A tryptophan on a helix of the target was the most distinctive residue of the site studied here. It sat among leucines and a phenylalanine, with several glutamates close by, so that a binder had to satisfy a greasy surface and a negatively charged one at the same time. The target was a hemerythrin family protein from Undibacterium, and the sequence used may be one domain of it. The binder was a minibinder of 86 residues. All structures were computed models, and every effect on binding was predicted from those modelled interfaces; nothing was measured.

Target sequence: MSVHDSMIDEDHKTLIGMVNELHDAADLGQDYITLSNILHRLATYTQEHFQREEDLMKSIAYPRFKAHKEQHKKLLERVTDLQKELNRARELVAIETAELLRFWLTSHILLSDKHLAETLHGTLVMSKTEQLPTTD

Starting binder sequence: SGEEEAEIARNAKEFDELIDAMSDQIPPDMIAELKKKFRIAMELQGIVLMKTIIWVIQQYEDSPERRRLLAFLRRVLAMLERKEAQ

Predicted structure:
């Protein structure tokens, strides 16, 4: 069973596809503007993915919502700052830097989605299954 | 040059040792990726990549191991910035 809903799965596929597009463009020696446009699309899609994840967290009153929202905000600020820095950096350095951030981002998304899915499963299980009472 | 290659190898070995000390805090596949990107940053003299390695490490909880790794990386970053200024 997927640990996240099908929309989250499609987001991961799209993010992986954009990184593959970036690597292919770099291998072909595409110019800086082309690479910058791919990075912009990646940053925009990452923001859209975080918004969908945050909306889900709100809908279930996810206990770690505030912490995750703050981490998302800081990551998006860093991605934006990185785009500005990459506009000034050498192209190969920019690509390797974007790949590192993509790797961190997909790891973050996967771990956050797994925890969120486990929380959703725990909520469904508790609503269907008696929880043993605590006796004092 | 051979001197530059030896410098990269020495720094890469030190990075490997310092980040392995964080093996219970950083997932193994991220450790492998950071080792790879550190070598690339040294080979390319990639200041932006080195700054980004530092940023990734800063996302993990504070610890003596993390502080030692960040101190090392800031020294390497300063070295790269000096080479860029030449």
């Amino acid at each position: 069973m997927s640990v996240h809903d099908s929309m989250i799965d499609e987001d991961h596929k799209t993010l992986i596809g954009m990184v593959n597009e970036l690597h292919d463009a770099a291998d072909l020696g595409q110019d800086y503007i082309t690479l910058s446009n791919i990075l912009h699309r990646l940053a925009t899609y990452t923001q859209e993915h975080f918004q969908r994840e945050e909306d889900l967290m709100k809908s279930i009153a996810y206990p770690r919502f505030k912490a995750h929202k703050e981490q998302h905000k800081k990551l998006l600020e860093r991605v934006t700052d990185l785009q500005k820095e990459l506009n000034r950096a050498r192209e190969l350095v920019a690509i390797e830097t974007a790949e590192l951030l993509r790797f961190w981002l997909t790891s973050h998304i996967l771990l956050s989605d797994k925890h969120l899915a486990e929380t959703l499963h725990g909520t469904l299980v508790m609503s269907k299954t008696e929880q043993l009472p605590t006796t004092d | 040059s051979g001197e530059e290659e030896a410098e990269i190898a020495r720094n890469a070995k030190e990075f490997d040792e310092l980040i392995d000390a964080m093996s219970d805090q950083i997932p193994p596949d991220m450790i492998a990726e950071l080792k790879k990107k550190f070598r690339i940053a040294m080979e390319l003299q990639g200041i932006v990549l080195m700054k980004t390695i530092i940023w990734v490490i800063q996302q993990y909880e504070d610890s003596p191991e993390r502080r030692r790794l960040l101190a090392f990386l800031r020294r390497v970053l300063a070295m790269l910035e000096r080479k860029e200024a030449q």

In the starting model, the second and third helices of the binder made the contacts. The target tryptophan, Trp104, was met by binder residues Met30, Trp55, Val56 and Gln59. Asp29, Met30 and Glu33 of the binder lay against target Phe103, and Leu34, Lys37, Thr52 and Val56 lay against target Leu100. Binder Lys37 formed a salt bridge with target Glu96, whereas binder Glu33 lay close to target Glu99, a residue of like charge. Each trial below was made on the current lead, which at first was the starting design.

Trial 1 combined Lys37Ile and Leu44Ala, both on the second helix of the binder. Lys37 paired with target Glu96 and also packed on Glu99 and Leu100; Leu44 packed on target Leu92 and Val93, and its backbone hydrogen-bonded to Arg90. Scored as a pair, the replacements were predicted to be strongly detrimental, and the lead was unchanged. The variant's placement was too uncertain for new contacts to be described. Isoleucine cannot supply the positive charge that faced Glu96, which may have contributed, but the two changes were not separated.

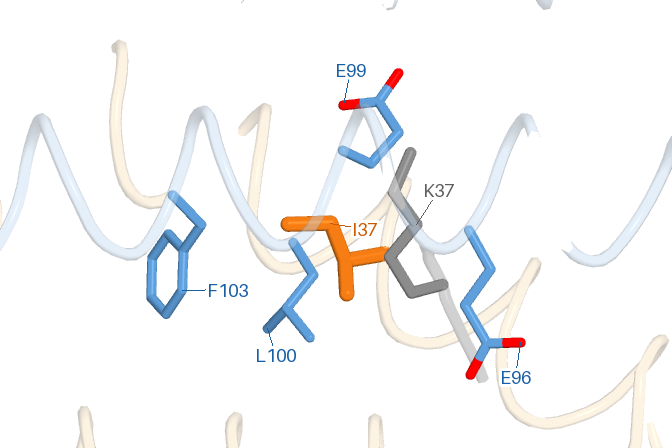
Close-up of the Lys37Ile replacement, with the old side chain in gray, the new one in orange and target residues Glu96, Glu99, Leu100 and Phe103 in blue. Throughout, dashed lines are the polar contacts of just the one model drawn; the text counts only contacts that most of the models share.

Trial 2 combined Lys37Met, Thr52Ile and Tyr60Glu. Lys37 held the salt bridge to target Glu96, Thr52 on the third helix packed on target Thr97, Leu100 and Leu101, and Tyr60, in a loop, had no lasting contact with the target. With all three in place, the binder was predicted to bind the target much worse, and the lead stood. No reliable model of the new contacts was obtained. Methionine, like isoleucine, is uncharged and could not have kept the salt bridge, though the share of each replacement remained unknown.

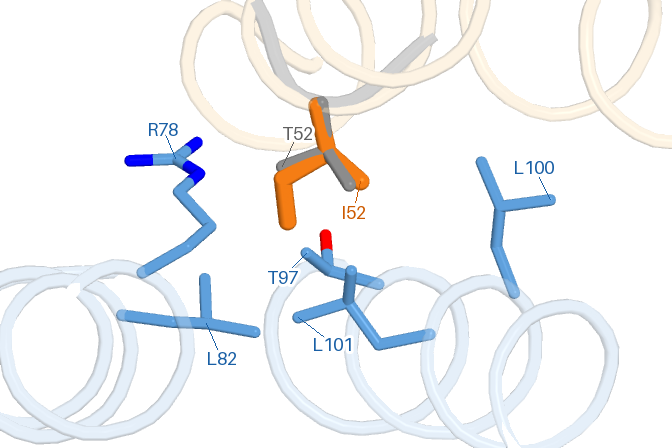
Close-up of the Thr52Ile replacement, laid onto the earlier design's pose, near target residues Arg78, Leu82, Thr97, Leu100 and Leu101.

Trial 3 combined Leu49Ser and Gln59Trp on the third helix. Leu49 packed on target Glu96 and Thr97, and Gln59 packed on target Trp104. Once both were adopted, the binder was expected to hold the target far more loosely, so neither was carried forward. The modelled pose could not be trusted in detail. Serine is smaller and more polar than leucine and would probably have covered less of the surface, but the tryptophan may have mattered as much.

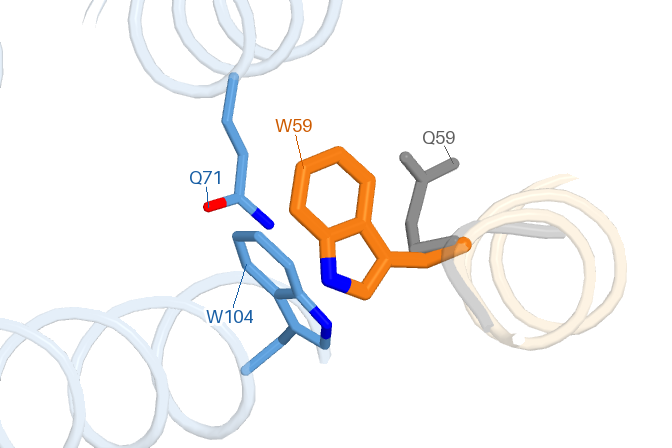
Close-up of the Gln59Trp replacement, laid onto the earlier design's pose, beside target residues Gln71 and Trp104.

Trial 4 combined Glu33Arg, Leu34Ile and Leu49Met. Glu33 packed on target Phe103 near the like-charged Glu99, Leu34 packed on target Leu100, and Leu49 packed on Glu96 and Thr97. The binder bearing these replacements was predicted to engage the target less tightly than the current lead did, and the lead was retained. With no dependable placement for the variant, the result could not be assigned to any one position.

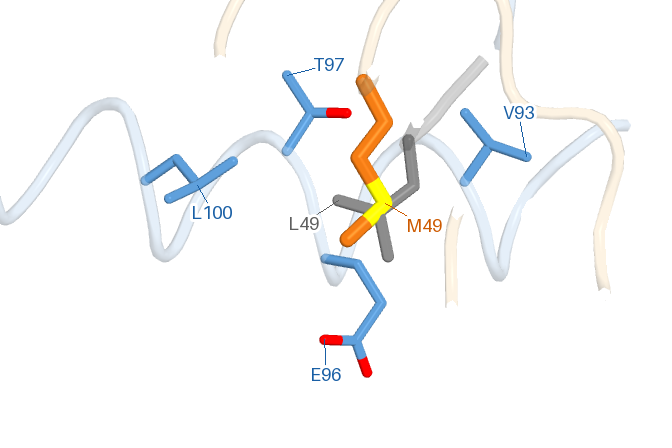
Close-up of the Leu49Met replacement near target residues Val93, Glu96, Thr97 and Leu100.

Trial 5 tested Val56Ile alone. Val56, on the third helix, packed on target Leu100 and Trp104. Scored by itself, the replacement was predicted to be beneficial, and Ile56 entered the current lead. The isoleucine touched the same two target residues, while Thr52 of the binder lost its packing on target Leu101. The slightly larger hydrophobic side chain may have filled the contact with Leu100 and Trp104 a little better.

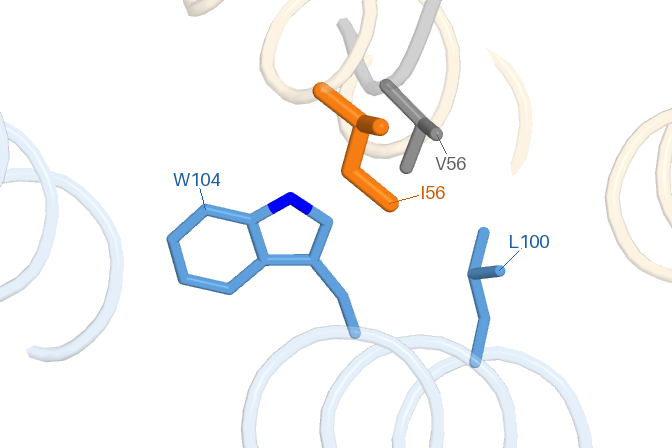
Close-up of the Val56Ile replacement against target residues Leu100 and Trp104.

Trial 6 tested Leu44Lys. In the lead, Leu44 packed on target Leu92 and Val93 and gave a backbone hydrogen bond to Arg90. With lysine in place, the binder was predicted to bind the target worse, and Leu44 was kept. The lysine retained only the packing on Val93. Elsewhere, binder Lys37 gained packing on Glu96 and binder Leu49 gained packing on Val93, which evidently did not compensate. A second positive charge close to target Arg90 was probably unfavorable.

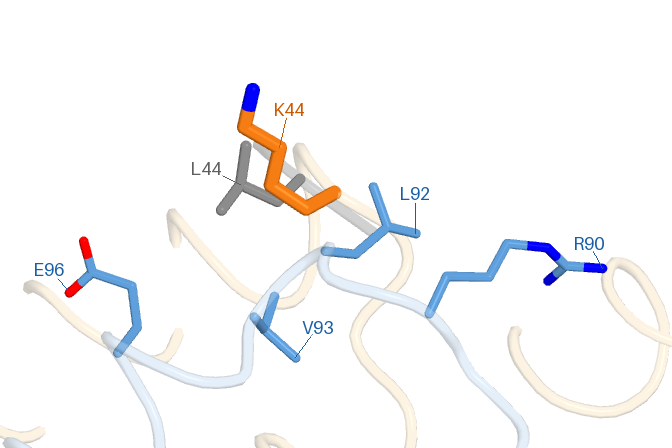
Close-up of the Leu44Lys replacement near target residues Arg90, Leu92, Val93 and Glu96.

Trial 7 tested Gln58Ser, on the third helix, where the glutamine had no lasting contact with the target. Once serine was adopted, the binder was predicted to bind the target far more loosely, and Gln58 remained in the lead. The serine had no lasting contact either, and no other contact changed, so the interface offered no explanation for so large an effect.

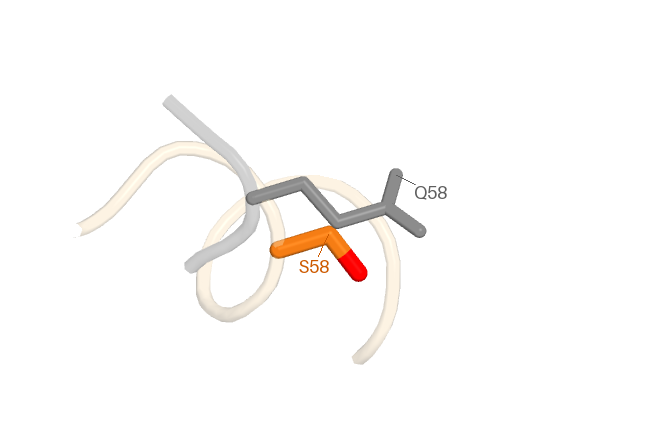
Close-up of the Gln58Ser replacement, with no target residue near enough to be drawn.

Trial 8 returned to position 44 with Leu44Met. The leucine again packed on target Leu92 and Val93, with its backbone bonded to Arg90. The binder bearing methionine was predicted to engage the target less tightly than the current lead did, and Leu44 was kept. Methionine preserved all of these contacts, and binder Lys37 even gained packing on Glu96. The contacts therefore did not account for the loss.

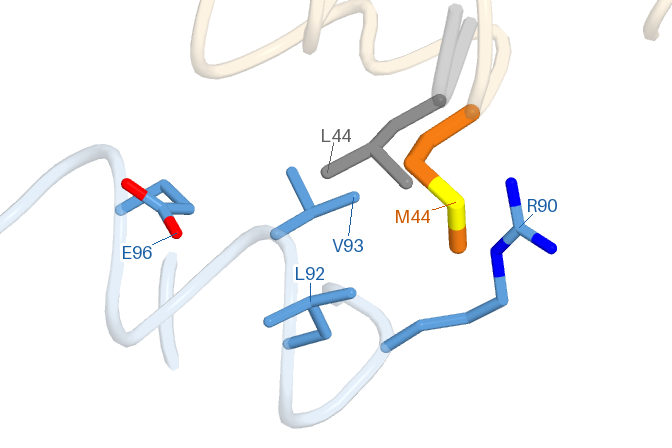
Close-up of the Leu44Met replacement near target residues Arg90, Leu92, Val93 and Glu96.

Trial 9 combined Glu33Met with Ile56Val, the second of which restored the original valine. Glu33 packed on target Phe103, and Ile56 packed on target Leu100 and Trp104. Scored together, the replacements were predicted to be beneficial, and both were carried forward. Met33 still packed on Phe103 and Val56 on Leu100 and Trp104, while binder Leu49 lost packing on Leu100. The new lead differed from the starting design only at position 33, so that comparison isolated Glu33Met as favorable. Removing a negative charge near target Glu99 was a likely reason.

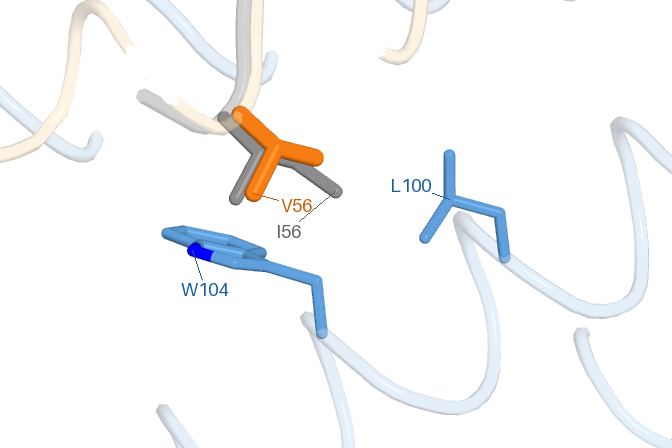
Close-up of the Ile56Val replacement against target residues Leu100 and Trp104.

Trial 10 combined Gln25Ala, Pro27Ile and Met30Leu. Gln25 and Pro27 lay in a loop without lasting target contacts, whereas Met30, on the second helix, packed on target Phe103 and Trp104. With the three in place, the binder was predicted to bind the target much worse, and the lead was unchanged. The resulting interface was too poorly defined to compare, and the three effects could not be told apart.

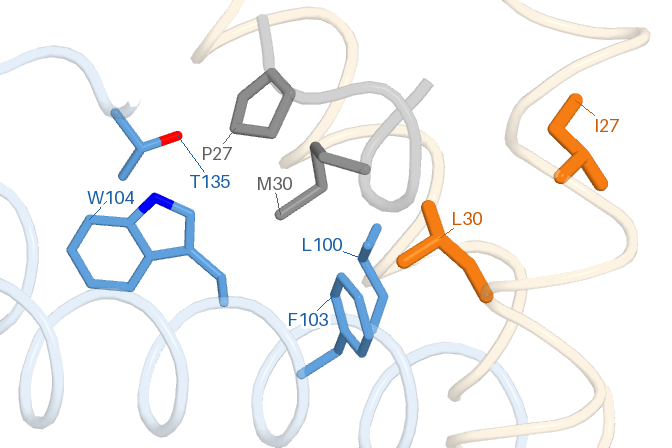
Close-up of the Met30Leu and Pro27Ile replacements, laid onto the earlier design's pose, near target residues Leu100, Phe103 and Trp104.

Trial 11 combined Val48Tyr and Ile53Trp on the third helix. Val48 packed on target Glu85 and made a backbone hydrogen bond to Arg78; Ile53 had only a marginal contact with Leu100. Once both were adopted, the binder was predicted to bind far more loosely, and neither was kept. The new side chains could not be placed with confidence. Both are much larger than those they replaced and may have been hard to accommodate.

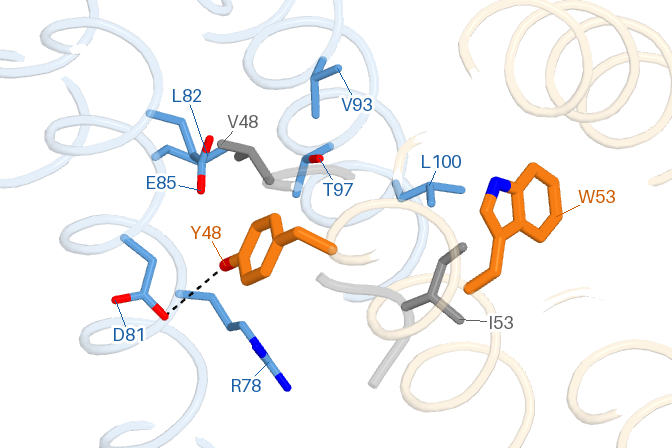
Close-up of the Val48Tyr and Ile53Trp replacements near target residues Arg78, Leu82, Glu85, Thr97 and Leu100.

Trial 12 combined Lys51Arg, Trp55Phe and Gln58Ser, all on the third helix. Lys51 formed a salt bridge with target Glu85. Trp55 packed on target Lys74, Leu75, Arg78 and Trp104, and its side chain hydrogen-bonded to the backbone of Lys74. Gln58 just reached Lys74. The binder bearing all three was predicted to engage the target more tightly than the current lead did, and all were carried forward. Arg51 kept the salt bridge, Phe55 kept the packing but not the hydrogen bond, and Ser58 kept its marginal contact. Positive charge and aromatic character were thus conserved, but no single replacement could be credited. Serine at position 58 had fared poorly alone in an earlier lead, so its effect may depend on its surroundings.

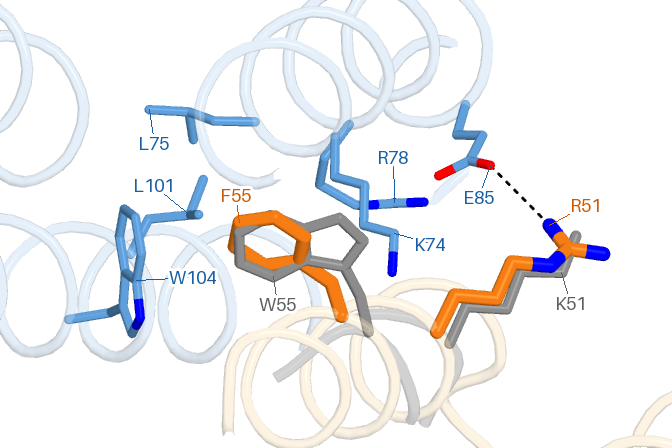
Close-up of the Trp55Phe and Lys51Arg replacements near target residues Lys74, Leu75, Arg78, Glu85 and Trp104.

Trial 13 tested Leu44Glu. The leucine packed on target Leu92 and Val93, with a backbone hydrogen bond to Arg90. Scored alone, the replacement was predicted to be inconsequential, and the lead kept Leu44. Glu44 formed a salt bridge with Arg90 and still packed on Leu92, but lost Val93 and the backbone bond; binder Met33 gained packing on Glu99. The attraction between opposite charges probably offset the lost hydrophobic contact.

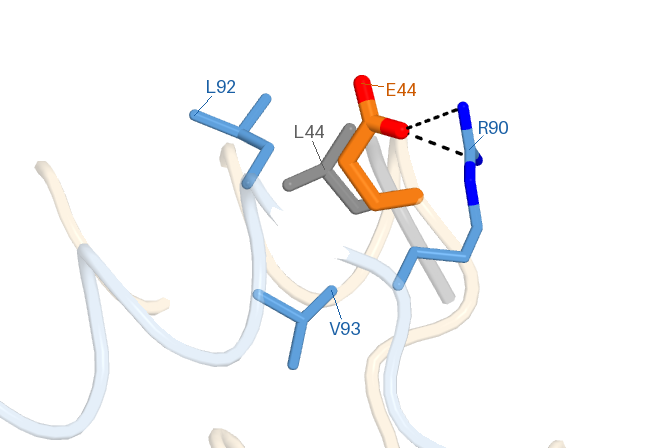
Close-up of the Leu44Glu replacement near target residues Arg90, Leu92 and Val93.

Trial 14 tested Gly46Met, in the loop between the second and third helices, where the glycine only grazed target Val93. With methionine in place, the binder was predicted to bind the target much worse, and Gly46 was kept. Met46 packed on Leu92, Val93 and Glu96, and a few contacts appeared elsewhere, including a hydrogen bond from the Lys37 side chain to the backbone of Glu96. Binder Leu44, however, lost its packing on Leu92 and Val93 and its backbone bond to Arg90. The bulkier side chain had probably displaced Leu44.

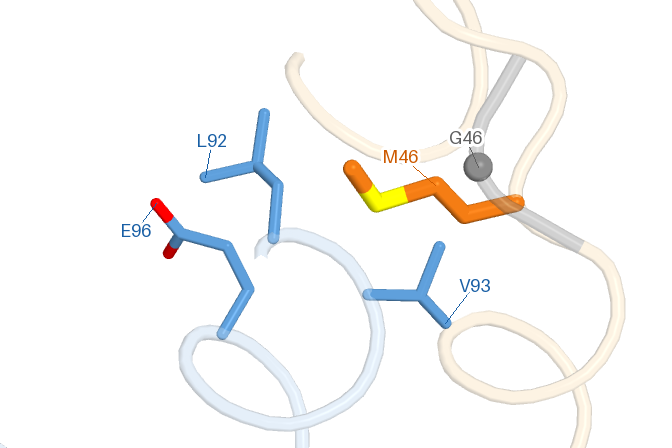
Close-up of the Gly46Met replacement near target residues Leu92, Val93 and Glu96.

Trial 15 tested Pro27Ala alone, in a loop without lasting target contacts. Once alanine was adopted, the binder was predicted to bind the target far more loosely, and Pro27 stayed. No confident placement was available, and the lead's contacts did not explain the loss. Proline is more rigid than alanine, so the loop may have been less well held, but this remained a conjecture.

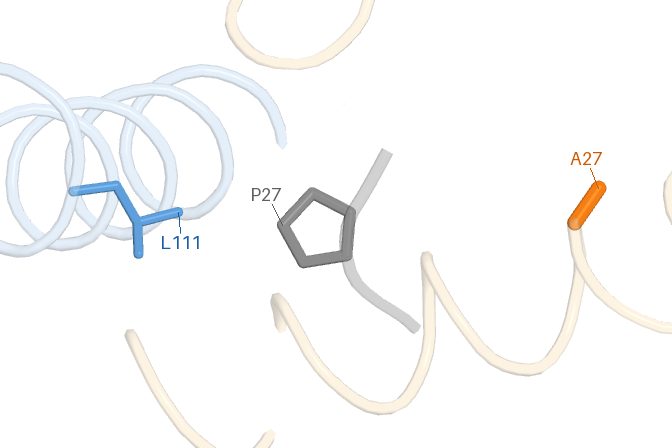
Close-up of the Pro27Ala replacement, laid onto the earlier design's pose, with target residue Leu111 drawn.

Trial 16 combined Leu44Tyr, Leu49Ile and Phe55His. Leu44 packed on target Leu92 and Val93 and bonded to Arg90 through its backbone, Leu49 packed on Glu96 and Thr97, and Phe55 packed on Lys74, Leu75, Arg78 and Trp104. The binder bearing these replacements was predicted to engage the target far less tightly than the current lead did, and the lead was unchanged. The new interface could not be resolved. Histidine is more polar than phenylalanine and may have suited this largely hydrophobic contact less well, but its effect was not isolated.

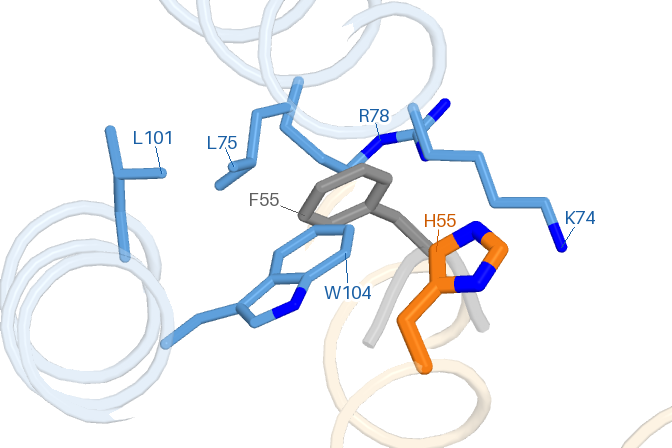
Close-up of the Phe55His replacement near target residues Lys74, Leu75, Arg78, Leu101 and Trp104.

Trial 17 combined Pro27Ala, Arg51Gln and Ser58Ala. Pro27 had no lasting target contact, Arg51 formed the salt bridge with target Glu85, and Ser58 just reached Lys74. Scored together, they were predicted to be strongly detrimental, and none was kept. Gln51 lost the salt bridge and only brushed Arg78, Ala58 lost its slight contact, and binder Val48 gained a backbone hydrogen bond to Arg78. The loss of positive charge opposite Glu85 may have contributed, but Pro27Ala had already been predicted to be very unfavorable alone.

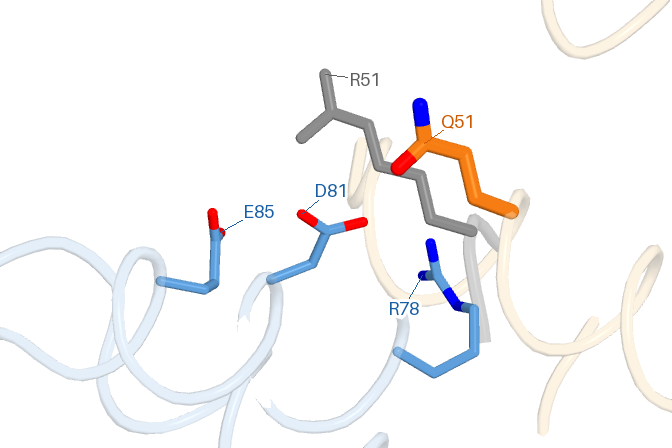
Close-up of the Arg51Gln replacement near target residues Arg78, Asp81 and Glu85.

Trial 18 combined Lys37Glu, Leu49Tyr and Phe55Met. In this lead, Lys37 formed salt bridges with both Glu96 and Glu99 of the target and packed on Leu100. Leu49 packed on Glu96 and Thr97, and Phe55 on Lys74, Leu75, Arg78 and Trp104. With the three in place, the binder was predicted to bind the target much worse, and the lead was retained. The variant's pose was not reliable. Glutamate at position 37 would have set a negative charge against two others, a plausible cause among three untested separately.

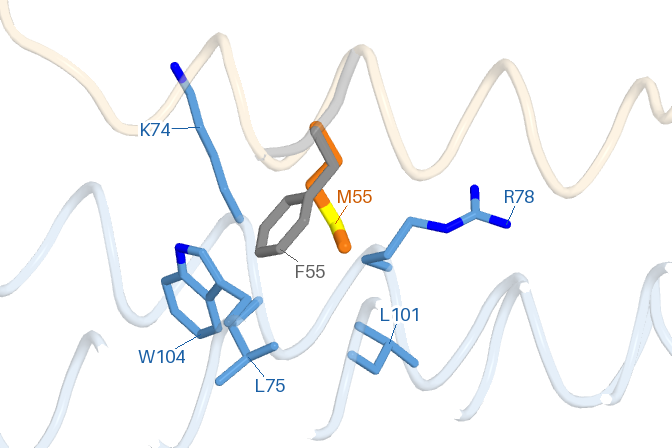
Close-up of the Phe55Met replacement, laid onto the earlier design's pose, near target residues Lys74, Leu75, Arg78, Leu101 and Trp104.

Trial 19 tested Leu34Gln alone, at a second-helix position where the leucine packed on target Leu100. Once glutamine was adopted, the binder was predicted to bind the target far more loosely, and Leu34 was kept. New contacts could not be assigned with confidence. A polar amide was probably a poor partner for the hydrophobic Leu100.

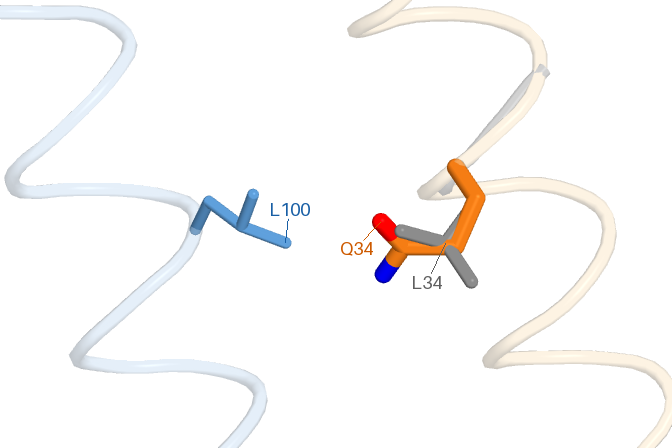
Close-up of the Leu34Gln replacement, laid onto the earlier design's pose, against target residue Leu100.

The best design overall was therefore the lead established in trial 12. It carried Glu33Met, Lys51Arg, Trp55Phe and Gln58Ser relative to the starting design, and was predicted to bind far better than that design.

Best binder sequence: SGEEEAEIARNAKEFDELIDAMSDQIPPDMIAMLKKKFRIAMELQGIVLMRTIIFVISQYEDSPERRRLLAFLRRVLAMLERKEAQ

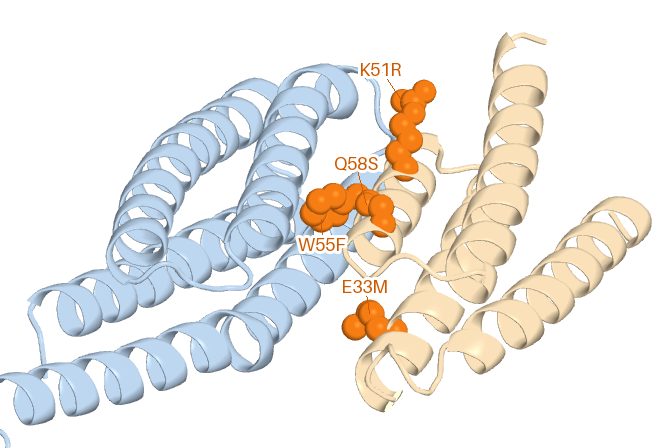
The whole complex of the best design, with the target in pale blue, the binder in pale orange and the side chains that differ from the start as orange spheres.

Taken together, the predictions favored a binder that matched the two characters of this site. Toward target Leu100, Phe103 and Trp104, they favored hydrophobic side chains: Met30, Met33, Leu34 and Val56, with an aromatic residue at position 55. Glutamine at position 34 was strongly disfavored on its own. At position 56, valine and isoleucine were both workable. Histidine and methionine at position 55 appeared only in unfavorable combinations, so the preference for an aromatic ring there remained tentative.

Toward target Glu85, Glu96 and Glu99, the predictions favored positive charge, from Arg51 and Lys37, and no negative charge at position 33. Every replacement of Lys37 fell in a strongly unfavorable combination, which supported keeping it without proving its role. The same caution applied to Leu49, whose four substitutes all came with other changes. Near target Arg90, leucine or glutamate was acceptable at position 44, whereas lysine and, less explicably, methionine were not.

Finally, residues with little or no contact still mattered. The predictions favored keeping Pro27 and leaving Gly46 small, and they advised against judging position 58 apart from its neighbors, since serine there was unfavorable alone but was part of a favorable combination.